A methionine in a loop of the target, a bacterial DUF4325 domain-containing protein, lay against both chains of the starting antibody Fv. Around it, loops and helices presented a mixture of hydrophobic, polar and charged side chains.

Target sequence: MDEVKKSVYQIVGNPVCVEADDGMKVYAVLKEFLDHNQTVSLSFLNVEMLTSAFLNTAIGLLYKDYPEEIIKRYVKLEDMQPTDAELLKRVVNTAKLYYKDPERMKKSVKAILGEE

Starting design: VH: DVQLQESGPSLVKPSQTLSLTCSVTGDSVSSTVWSWIRKFPGNRLEYMGYVSSIGDTFYNPSLKSRISITRDTSKNQYYLDLNSVTTEDTATYYCANKGLDYWGQGTLVTVSA VL: DIVLTQSPATLSVTPGNSVSLSCRASQSIFEDLHWYQQKSHESPRLLIKYADTLESGIPSRFSGSGSGTDFTLSINSVETEDFGMYFCQQTYNRLFTFGGGTKLEIK

Structure prediction before any mutation:
């Protein structure tokens, strides 16, 4: 089976990926692949700017809904610049910690999604 | 290494448009996000906004009806226009890259009658 | 808007002593807090990124810590070249905001 590639730039429609709402679009795409046990390669080519607000919902939120082994098996990340990869590592580490503590997770999800 | 240089008038009258140029060397204006920041007397810094590689802009909501950020890729420059200035717009204006790790030297603009 | 509150506003120190500067965020910004130094007649200079990561070329007497809402910049054995303004800044979202600054001055 050929690996399916998805572009963050194409999913969001903008090289500036900085809002939680845009992160939810990426999350929704990845969720479809994970729910069907299908591998997806997510490319960050042409993404010029990332924030934690975006990445917490695009990627970090997966750690609420799926075991880490499942995420690592099916979601491949490509074309990240070194500084973006470092930011993502921080986001993932924080997400793993937060989903061990349900009360802190509730507060973090509100902040990540930009809710009042 | 990226270098940024602000240029423009140092004195602008109230109700006029403040217009500044940032000249970029060591990178392309069309390759990434470029920002404007200002520092008021009393050391308060304010992020003003950015322009992306495809020309999309973000403006600080406090400025959105008065601010315009544009670019000229053939000159490798980007610009700040701030309309209808008052004395409260007196500040040092900086251009910077997306990560705010490269800044221009800054240019003081005084708004005075 | 995410508000960053720095304290103290002014810190007087004798060279050789150590200091800590505080920055507090109005909401959790995780580790997305950066520290800048601005000396007289200079542009801001990035010192620490992501709360605790020392920028290349910055002396090791500078260090940062914190996460969530409370952040600290520490300077061990302050040198005369360290006097000036210090700002914290967040990149959690696209509307970047800065703290009001702490002035580090000679006692």
């Amino acid at each position: 089976m050929d690996e399916v590639k998805k572009s963050v730039y194409q999913i969001v429609g903008n090289p500036v990926c900085v809002e939680a709402d845009d992160g939810m679009k990426v999350y929704a795409v990845l969720k479809e692949f994970l729910d069907h046990n299908q591998t997806v390669s997510l490319s960050f080519l042409n993404v010029e700017m990332l924030t934690s607000a975006f990445l917490n919902t695009a990627i970090g939120l997966l750690y609420k809904d799926y075991p880490e082994e499942i995420i690592k098996r099916y979601v491949k990340l490509e074309d990240m610049q070194p500084t973006d990869a470092e930011l993502l590592k921080r986001v993932v580490n924080t997400a793993k910690l937060y989903y061990k503590d349900p009360e802190r997770m509730k507060k973090s999800v509100k902040a990540i999604l930009g809710e009042e | 290494d990226v270098q940024l240089q602000e240029s423009g008038p140092s004195l602008v009258k109230p109700s006029q448009t403040l217009s500044l140029t940032c000249s970029v060397t060591g990178d392309s204006v069309s390759s990434t996000v470029w920002s404007w920041i200002r520092k008021f007397p009393g050391n308060r810094l304010e992020y003003m906004g950015y322009v992306s590689s495809i020309g999309d802009t973000f403006y600080n909501p406090s400025l959105k009806s008065r601010i315009s950020i544009t670019r000229d890729t053939s000159k490798n420059q980007y610009y700040l226009d701030l309309n209808s200035v008052t004395t409260e717009d007196t500040a040092t204006y900086y251009c910077a890259n997306k990560g705010l790790d490269y800044w221009g030297q800054g240019t003081l603009v005084t708004v005075s009658a | 808007d995410i508000v960053l509150t720095q304290s103290p506003a002014t810190l007087s120190v004798t060279p050789g002593n150590s200091v800590s500067l505080s920055c507090r965020a109005s909401q959790s910004i995780f580790e997305d807090l950066h520290w800048y130094q601005q000396k007289s007649h200079e542009s801001p200079r990035l010192l620490i990124k992501y709360a605790d990561t020392l920028e290349s070329g910055i002396p090791s007497r500078f260090s940062g810590s914190g996460s969530g809402t409370d952040f600290t910049l520490s300077i061990n054995s302050v040198e005369t070249e360290d006097f000036g303004m210090y700002f914290c800044q967040q990149t959690y979202n696209r509307l970047f905001t800065f703290g009001g600054g702490t002035k580090l001055e000679i006692k």

All structures and changes in binding described here were computed from modelled complexes, and none was measured. Numbering is sequential along each chain. Antibody residues carry the label VH or VL, and unlabelled residues belong to the target.

At the outset, the VH loops lay against Asn14, Pro15, Val16 and Glu48, while VH Val33 and VL Phe96 shared the methionine, Met49. VL also reached Val18, Glu19 and the helical residues Ser52, Ala53, Leu87, Arg90 and Thr94.

The first mutant changed VH aspartate 56 to glycine, VL serine 28 to glycine and VL aspartate 32 to glutamine. The aspartates had been hydrogen-bonded to Asn14 and Ser52, respectively, while the serine grazed Tyr98. Predicted binding was much weaker than for the starting design. The complex could not be modelled reliably, so disruption of those bonds was only a possible explanation.

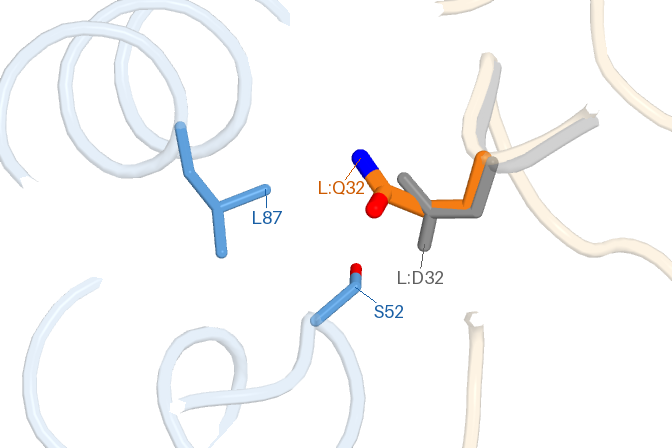
VL aspartate 32 to glutamine beside Ser52 and Leu87, with the old side chain gray, the new one orange and target residues blue. These views use one predicted model apiece and draw its polar contacts as dashes; the text counts only contacts that most of the models share.

The next combined VH valine 33 to isoleucine, VH aspartate 56 to asparagine and VL threonine 91 to serine. The original residues had rested on Met49, bonded to Asn14 and brushed Thr51, respectively. Although conservative, the set was computed to be highly unfavorable. Again no dependable placement emerged, and the cause remained unclear.

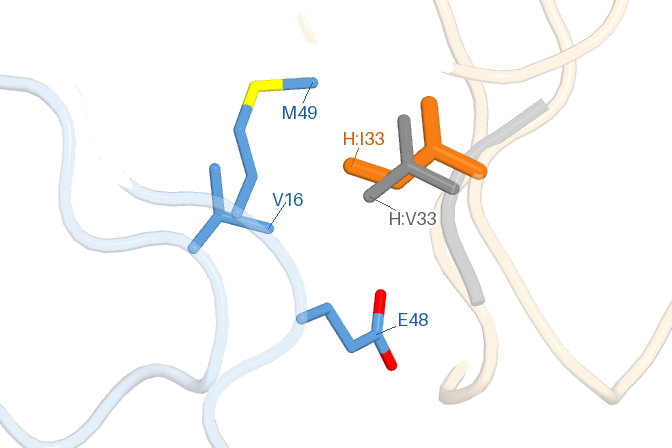
VH valine 33 to isoleucine, with Val16, Glu48 and Met49.

VL arginine 94 to glutamate altered a CDR-L3 residue that lay against Val18 and formed a salt bridge with Glu19. This mutation was predicted to be deleterious. The glutamate still touched Val18 but placed its negative charge near Glu19, probably turning attraction into repulsion.

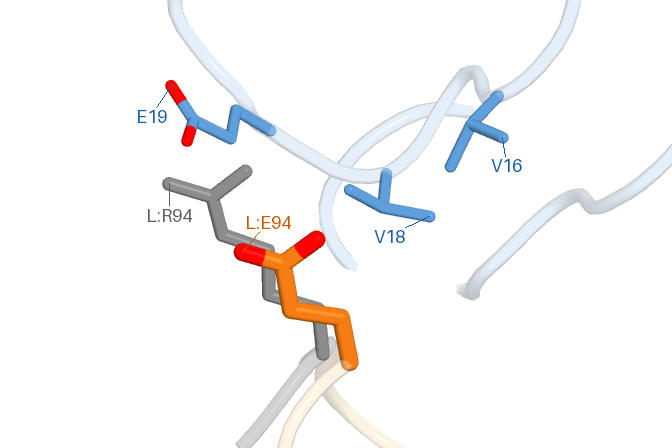
VL arginine 94 to glutamate, with Val16, Val18 and Glu19.

In CDR-L1, VL phenylalanine 30 to aspartate removed a ring that had leaned on Thr94 and Tyr98. The modelled interface improved, and this mutant became the best design so far. The aspartate hydrogen-bonded to Asn56 instead, suggesting that a compact side chain suited this partly polar edge better than a bulky hydrophobic one.

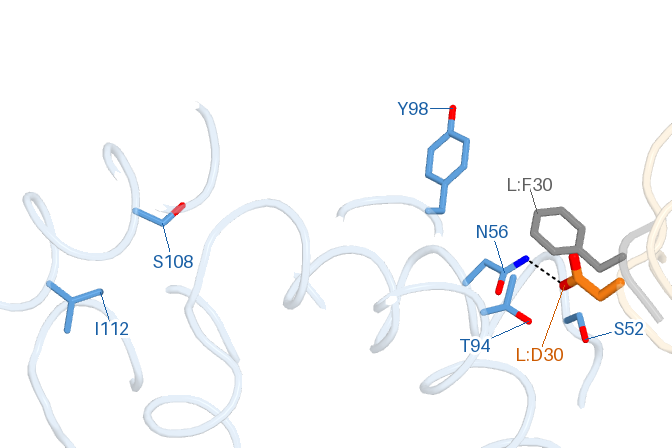
VL phenylalanine 30 to aspartate, with nearby residues including Ser52, Asn56, Thr94 and Tyr98.

On that background, VH threonine 32 to lysine, VH tyrosine 50 to leucine and VH lysine 98 to leucine were combined. The threonine had skimmed Glu48 and the tyrosine had covered Val16, while the lysine had touched Met49 and bonded to the Glu48 backbone. The mutant was less likely to bind, by the model. The leucines kept contact with Val16 and Met49, but VH Lys32 found no stable partner. The backbone bond was lost, as were the contacts of VH Val33 with Met49, VH Asp56 with Asn14 and VL Tyr50 with Leu87. These losses may have outweighed new packing on Glu48 and Tyr9.

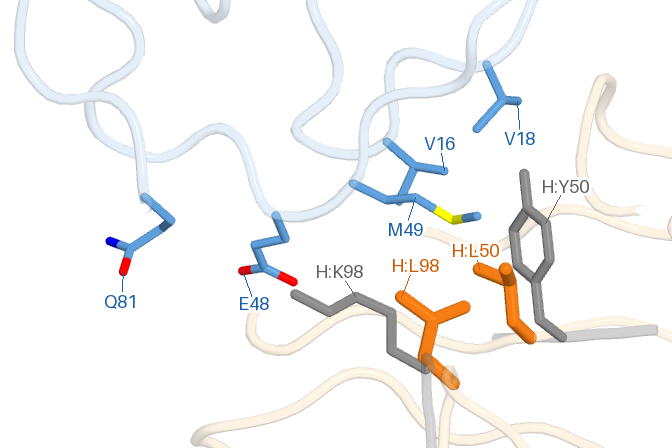
VH lysine 98 to leucine and VH tyrosine 50 to leucine, with Val16, Val18, Glu48, Met49 and Gln81.

VL aspartate 30 to proline and VL aspartate 52 to serine replaced the partners of Asn56 and Arg90, respectively. The pair was predicted to be neutral and was not retained. The proline only grazed Thr94 and the serine made no lasting contact, so neither the former hydrogen bond nor the salt bridge appeared essential.

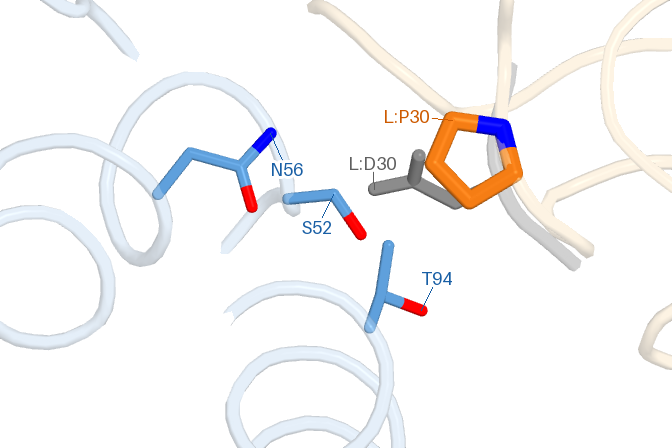
VL aspartate 30 to proline, with Ser52, Asn56 and Thr94.

Another mutant joined VH aspartate 56 to threonine, VL threonine 91 to aspartate and VL arginine 94 to lysine, at positions facing Asn14, the fringe of Thr51, and Val18 and Glu19, respectively. Predicted binding was stronger, and all three mutations entered the best design so far. Each new residue kept its predecessor's contacts, including the Asn14 hydrogen bond and the Glu19 salt bridge, while VH Lys98 moved off Met49. The contacts did not explain the gain.

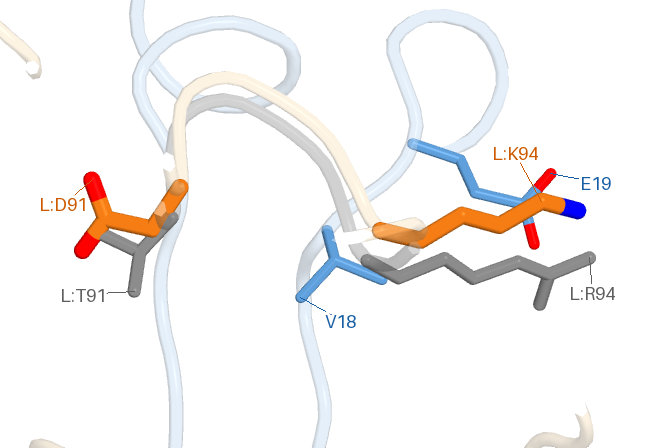
VL arginine 94 to lysine and VL threonine 91 to aspartate, with Val18 and Glu19.

VL aspartate 32 to serine was paired with VL tyrosine 92 to phenylalanine. The aspartate had bonded to Ser52; the tyrosine had lain over Ser52 and Ala53, bonding to Asn56 and, through its backbone, to Ala53. Predicted binding was essentially unchanged, and the pair was set aside. The serine preserved the Ser52 bond, and the phenylalanine made backbone bonds to Ser52 and Ala53. These, with a new salt bridge from VL Glu31 to Arg90, may have offset the lost bond to Asn56.

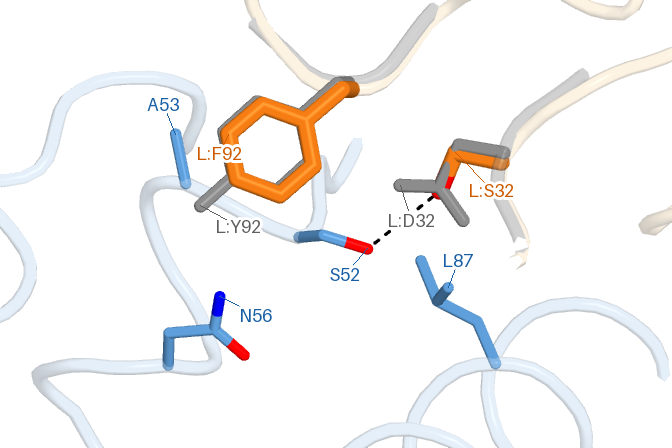
VL tyrosine 92 to phenylalanine and VL aspartate 32 to serine, with Ser52, Ala53, Asn56 and Leu87.

VH serine 52 to aspartate enlarged a CDR-H2 residue in only faint contact with Pro15, Val16 and Glu48. The modelled interface deteriorated. The aspartate pressed against Pro15 and Val16, and VH Thr56 lost its bond to Asn14, although VH Lys98 regained Met49. Space here was probably limited, and the hydrophobic neighbours offered little to a charged group.

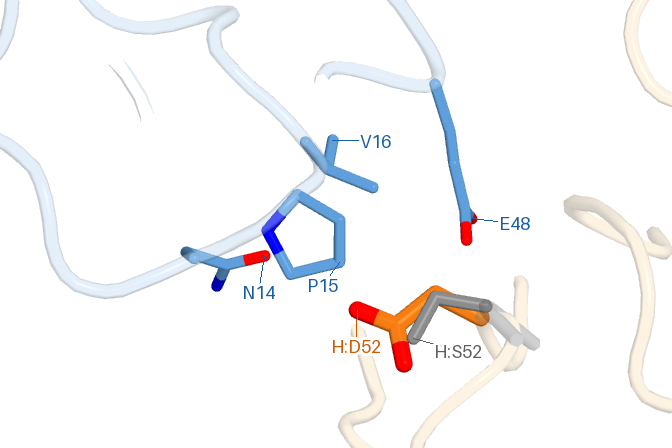
VH serine 52 to aspartate, with Asn14, Pro15, Val16 and Glu48.

VL tyrosine 50 to isoleucine, VL asparagine 93 to valine and VL phenylalanine 96 to methionine came next. The tyrosine had covered Leu87 and Arg90, the asparagine had brushed Val18, Thr51 and Ala53, and the phenylalanine had rested on Met49. The combination was predicted to be strongly deleterious. The isoleucine retained only Arg90, the valine lost Val18, and the methionine scarcely reached Met49. Reduced packing was a plausible cause, though no single mutation could be blamed.

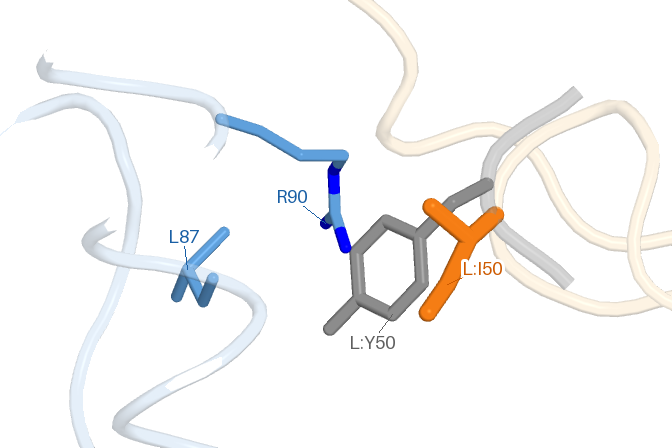
VL tyrosine 50 to isoleucine, with Leu87 and Arg90.

VH serine 31 to asparagine and VL aspartate 91 to histidine altered marginal contacts with Glu48 and Thr51, respectively. By the model, this mutant was less likely to bind. Both contacts stayed marginal and VL Glu31 gained a salt bridge to Arg90, leaving the decline unexplained.

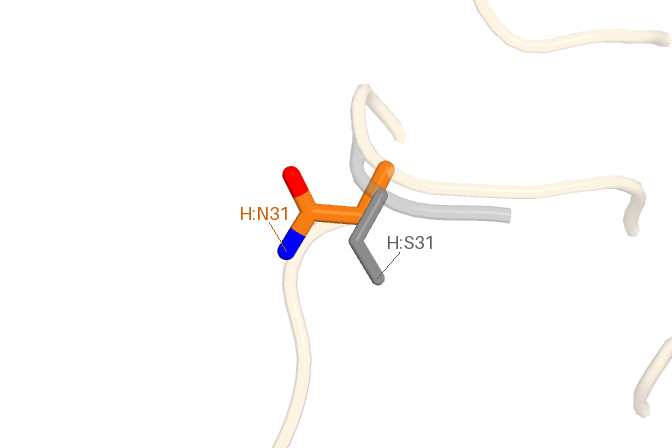
VH serine 31 to asparagine, with no target residue close enough to be drawn.

VH valine 33 to histidine and VH serine 52 to tryptophan put rings where small residues had adjoined Met49 and the Pro15–Val16 loop. Predicted binding was far weaker. No credible arrangement of the complex was obtained, though crowding at either position could have been responsible.

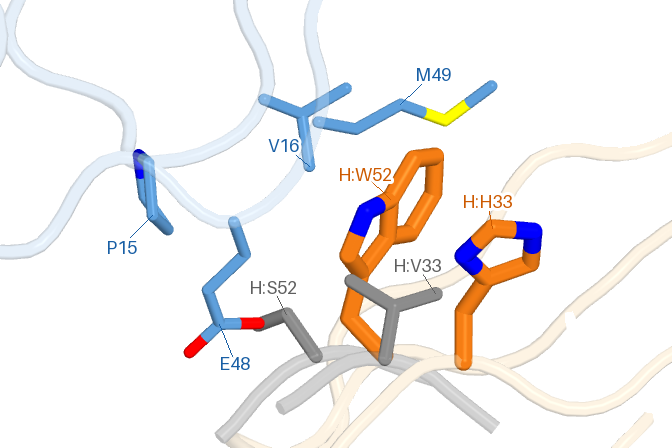
VH serine 52 to tryptophan and VH valine 33 to histidine, with Pro15, Val16, Glu48 and Met49.

VH serine 31 to arginine, on the fringe of Glu48, accompanied VL tyrosine 50 to serine, which removed the ring from Leu87 and Arg90. The pair was computed to be neutral and was not kept. The arginine only skimmed Glu48, the serine hardly reached Arg90, and VH Lys98 returned to Met49. The tyrosine thus seemed dispensable, pointing tentatively to VL position 93 or 96 in the earlier triple mutant.

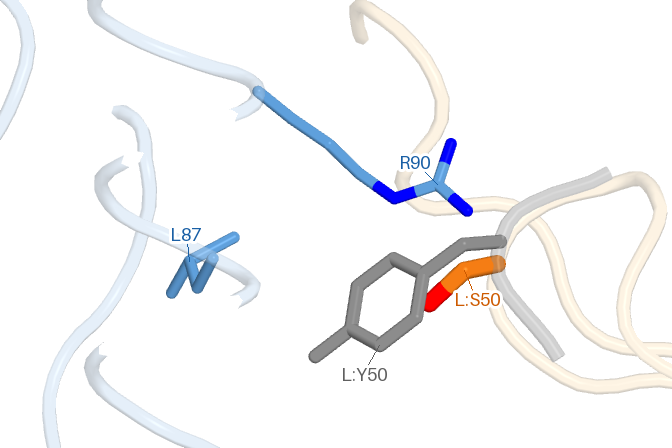
VL tyrosine 50 to serine, with Leu87 and Arg90.

A further mutant combined VH serine 31 to threonine, VH serine 52 to asparagine and VL aspartate 30 to leucine. The serines had lightly touched Glu48, the second also Pro15 and Val16, and the aspartate had bonded to Asn56. The modelled interface deteriorated sharply. The threonine had no stable contact, the asparagine pressed on Val16, and the leucine settled on Thr94. Beyond the aspartate's bond, those from VH Thr56 to Asn14 and VL Tyr92 to Asn56 also vanished. Added bulk at VH position 52 or VL position 30 may have unsettled these polar pairings.

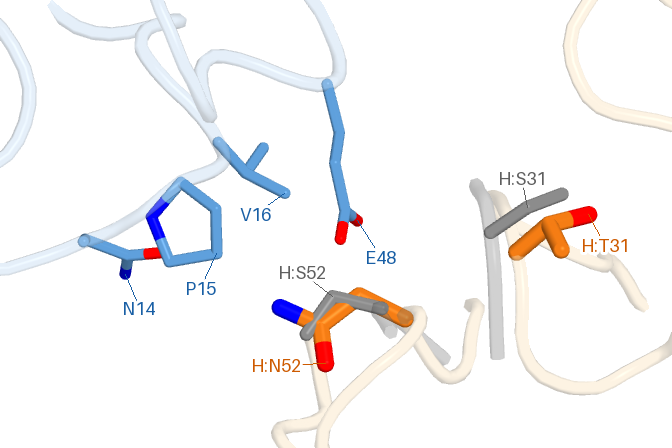
VH serine 52 to asparagine and VH serine 31 to threonine, with Asn14, Pro15, Val16 and Glu48.

VH tyrosine 50 to methionine and VL tyrosine 50 to tryptophan replaced the ring on Val16 and the ring on Leu87 and Arg90. Together they were predicted to be beneficial, giving a new best design so far. The methionine reached both Val16 and Met49, and the tryptophan spread across Thr83, Glu86 and Arg90. VH Lys98 also touched Met49, and VL Glu31 paired with Arg90. Broader packing was the likely advantage.

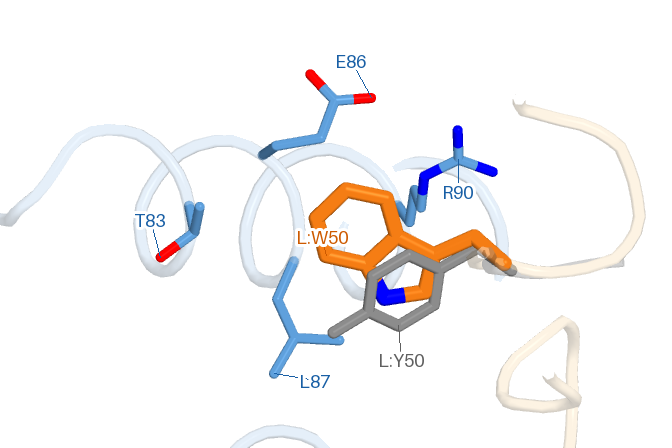
VL tyrosine 50 to tryptophan, with Thr83, Glu86, Leu87 and Arg90.

From there, VH methionine 50 to tyrosine and VH threonine 56 to serine revisited the contacts with Val16, Met49 and Asn14. Predicted binding hardly changed, and neither mutation was adopted. The tyrosine touched both hydrophobic residues, and the serine kept the Asn14 bond. Tolerance of this reversion suggested that VL Trp50 had supplied much of the preceding gain, although it was never tested alone.

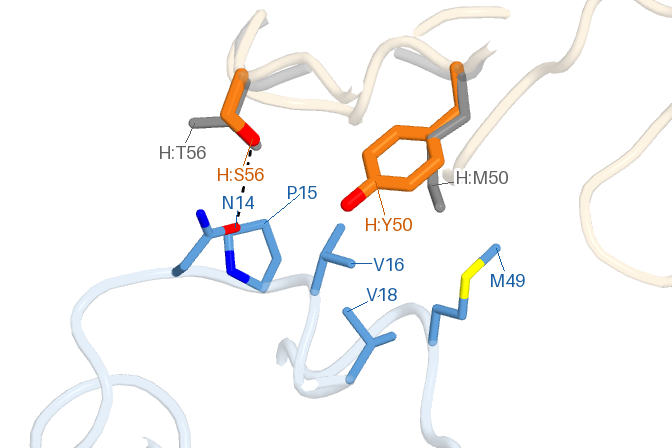
VH methionine 50 to tyrosine and VH threonine 56 to serine, with Asn14, Pro15, Val16, Val18 and Met49.

The best design overall therefore carried VH Met50 and Thr56 with VL Asp30, Trp50, Asp91 and Lys94. Its interface was modelled with confidence, and its predicted binding was much stronger than at the start.

Final design: VH: DVQLQESGPSLVKPSQTLSLTCSVTGDSVSSTVWSWIRKFPGNRLEYMGMVSSIGTTFYNPSLKSRISITRDTSKNQYYLDLNSVTTEDTATYYCANKGLDYWGQGTLVTVSA VL: DIVLTQSPATLSVTPGNSVSLSCRASQSIDEDLHWYQQKSHESPRLLIKWADTLESGIPSRFSGSGSGTDFTLSINSVETEDFGMYFCQQDYNKLFTFGGGTKLEIK

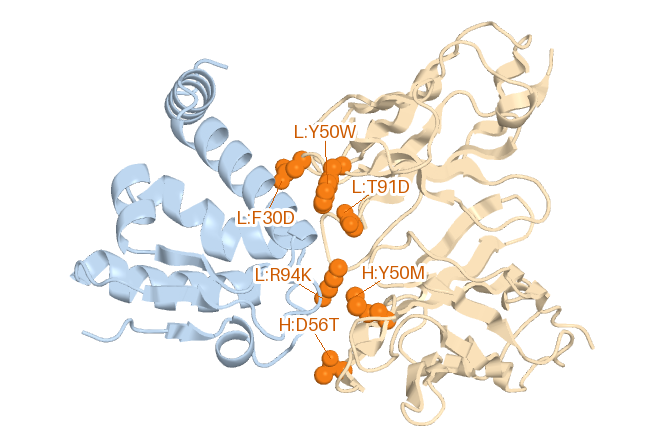
The whole final complex, with the target pale blue, the antibody pale orange and side chains that differ from the start as orange spheres.

Overall, the predictions favored hydrophobic cover for Met49 and Val16, supplied by VH Val33, VL Phe96 and methionine or tyrosine at VH position 50, with VH Ile54 on Pro15. Polar partners surrounded this core: a small hydroxyl side chain at VH position 56 for Asn14, VH Ser53 for Glu48, and VH Lys98 for the Glu48 backbone, Gln81 and Asp84. On the VL side, they favored a positive charge at position 94 for Glu19, a compact residue at 30 near Asn56, a short hydrogen-bonding one at 32 for Ser52, and an aromatic residue at 92 against Ser52 and Ala53. VL Trp50, assisted by VL Glu31 and VL Thr53, suited the helix bearing Arg90. The predictions argued against a negative charge facing Glu19 and against enlarging VH Ser52. Less certainly, since these changes came only in combinations, they also disfavored enlarging VH Val33 or replacing VH Lys98 or VL Phe96.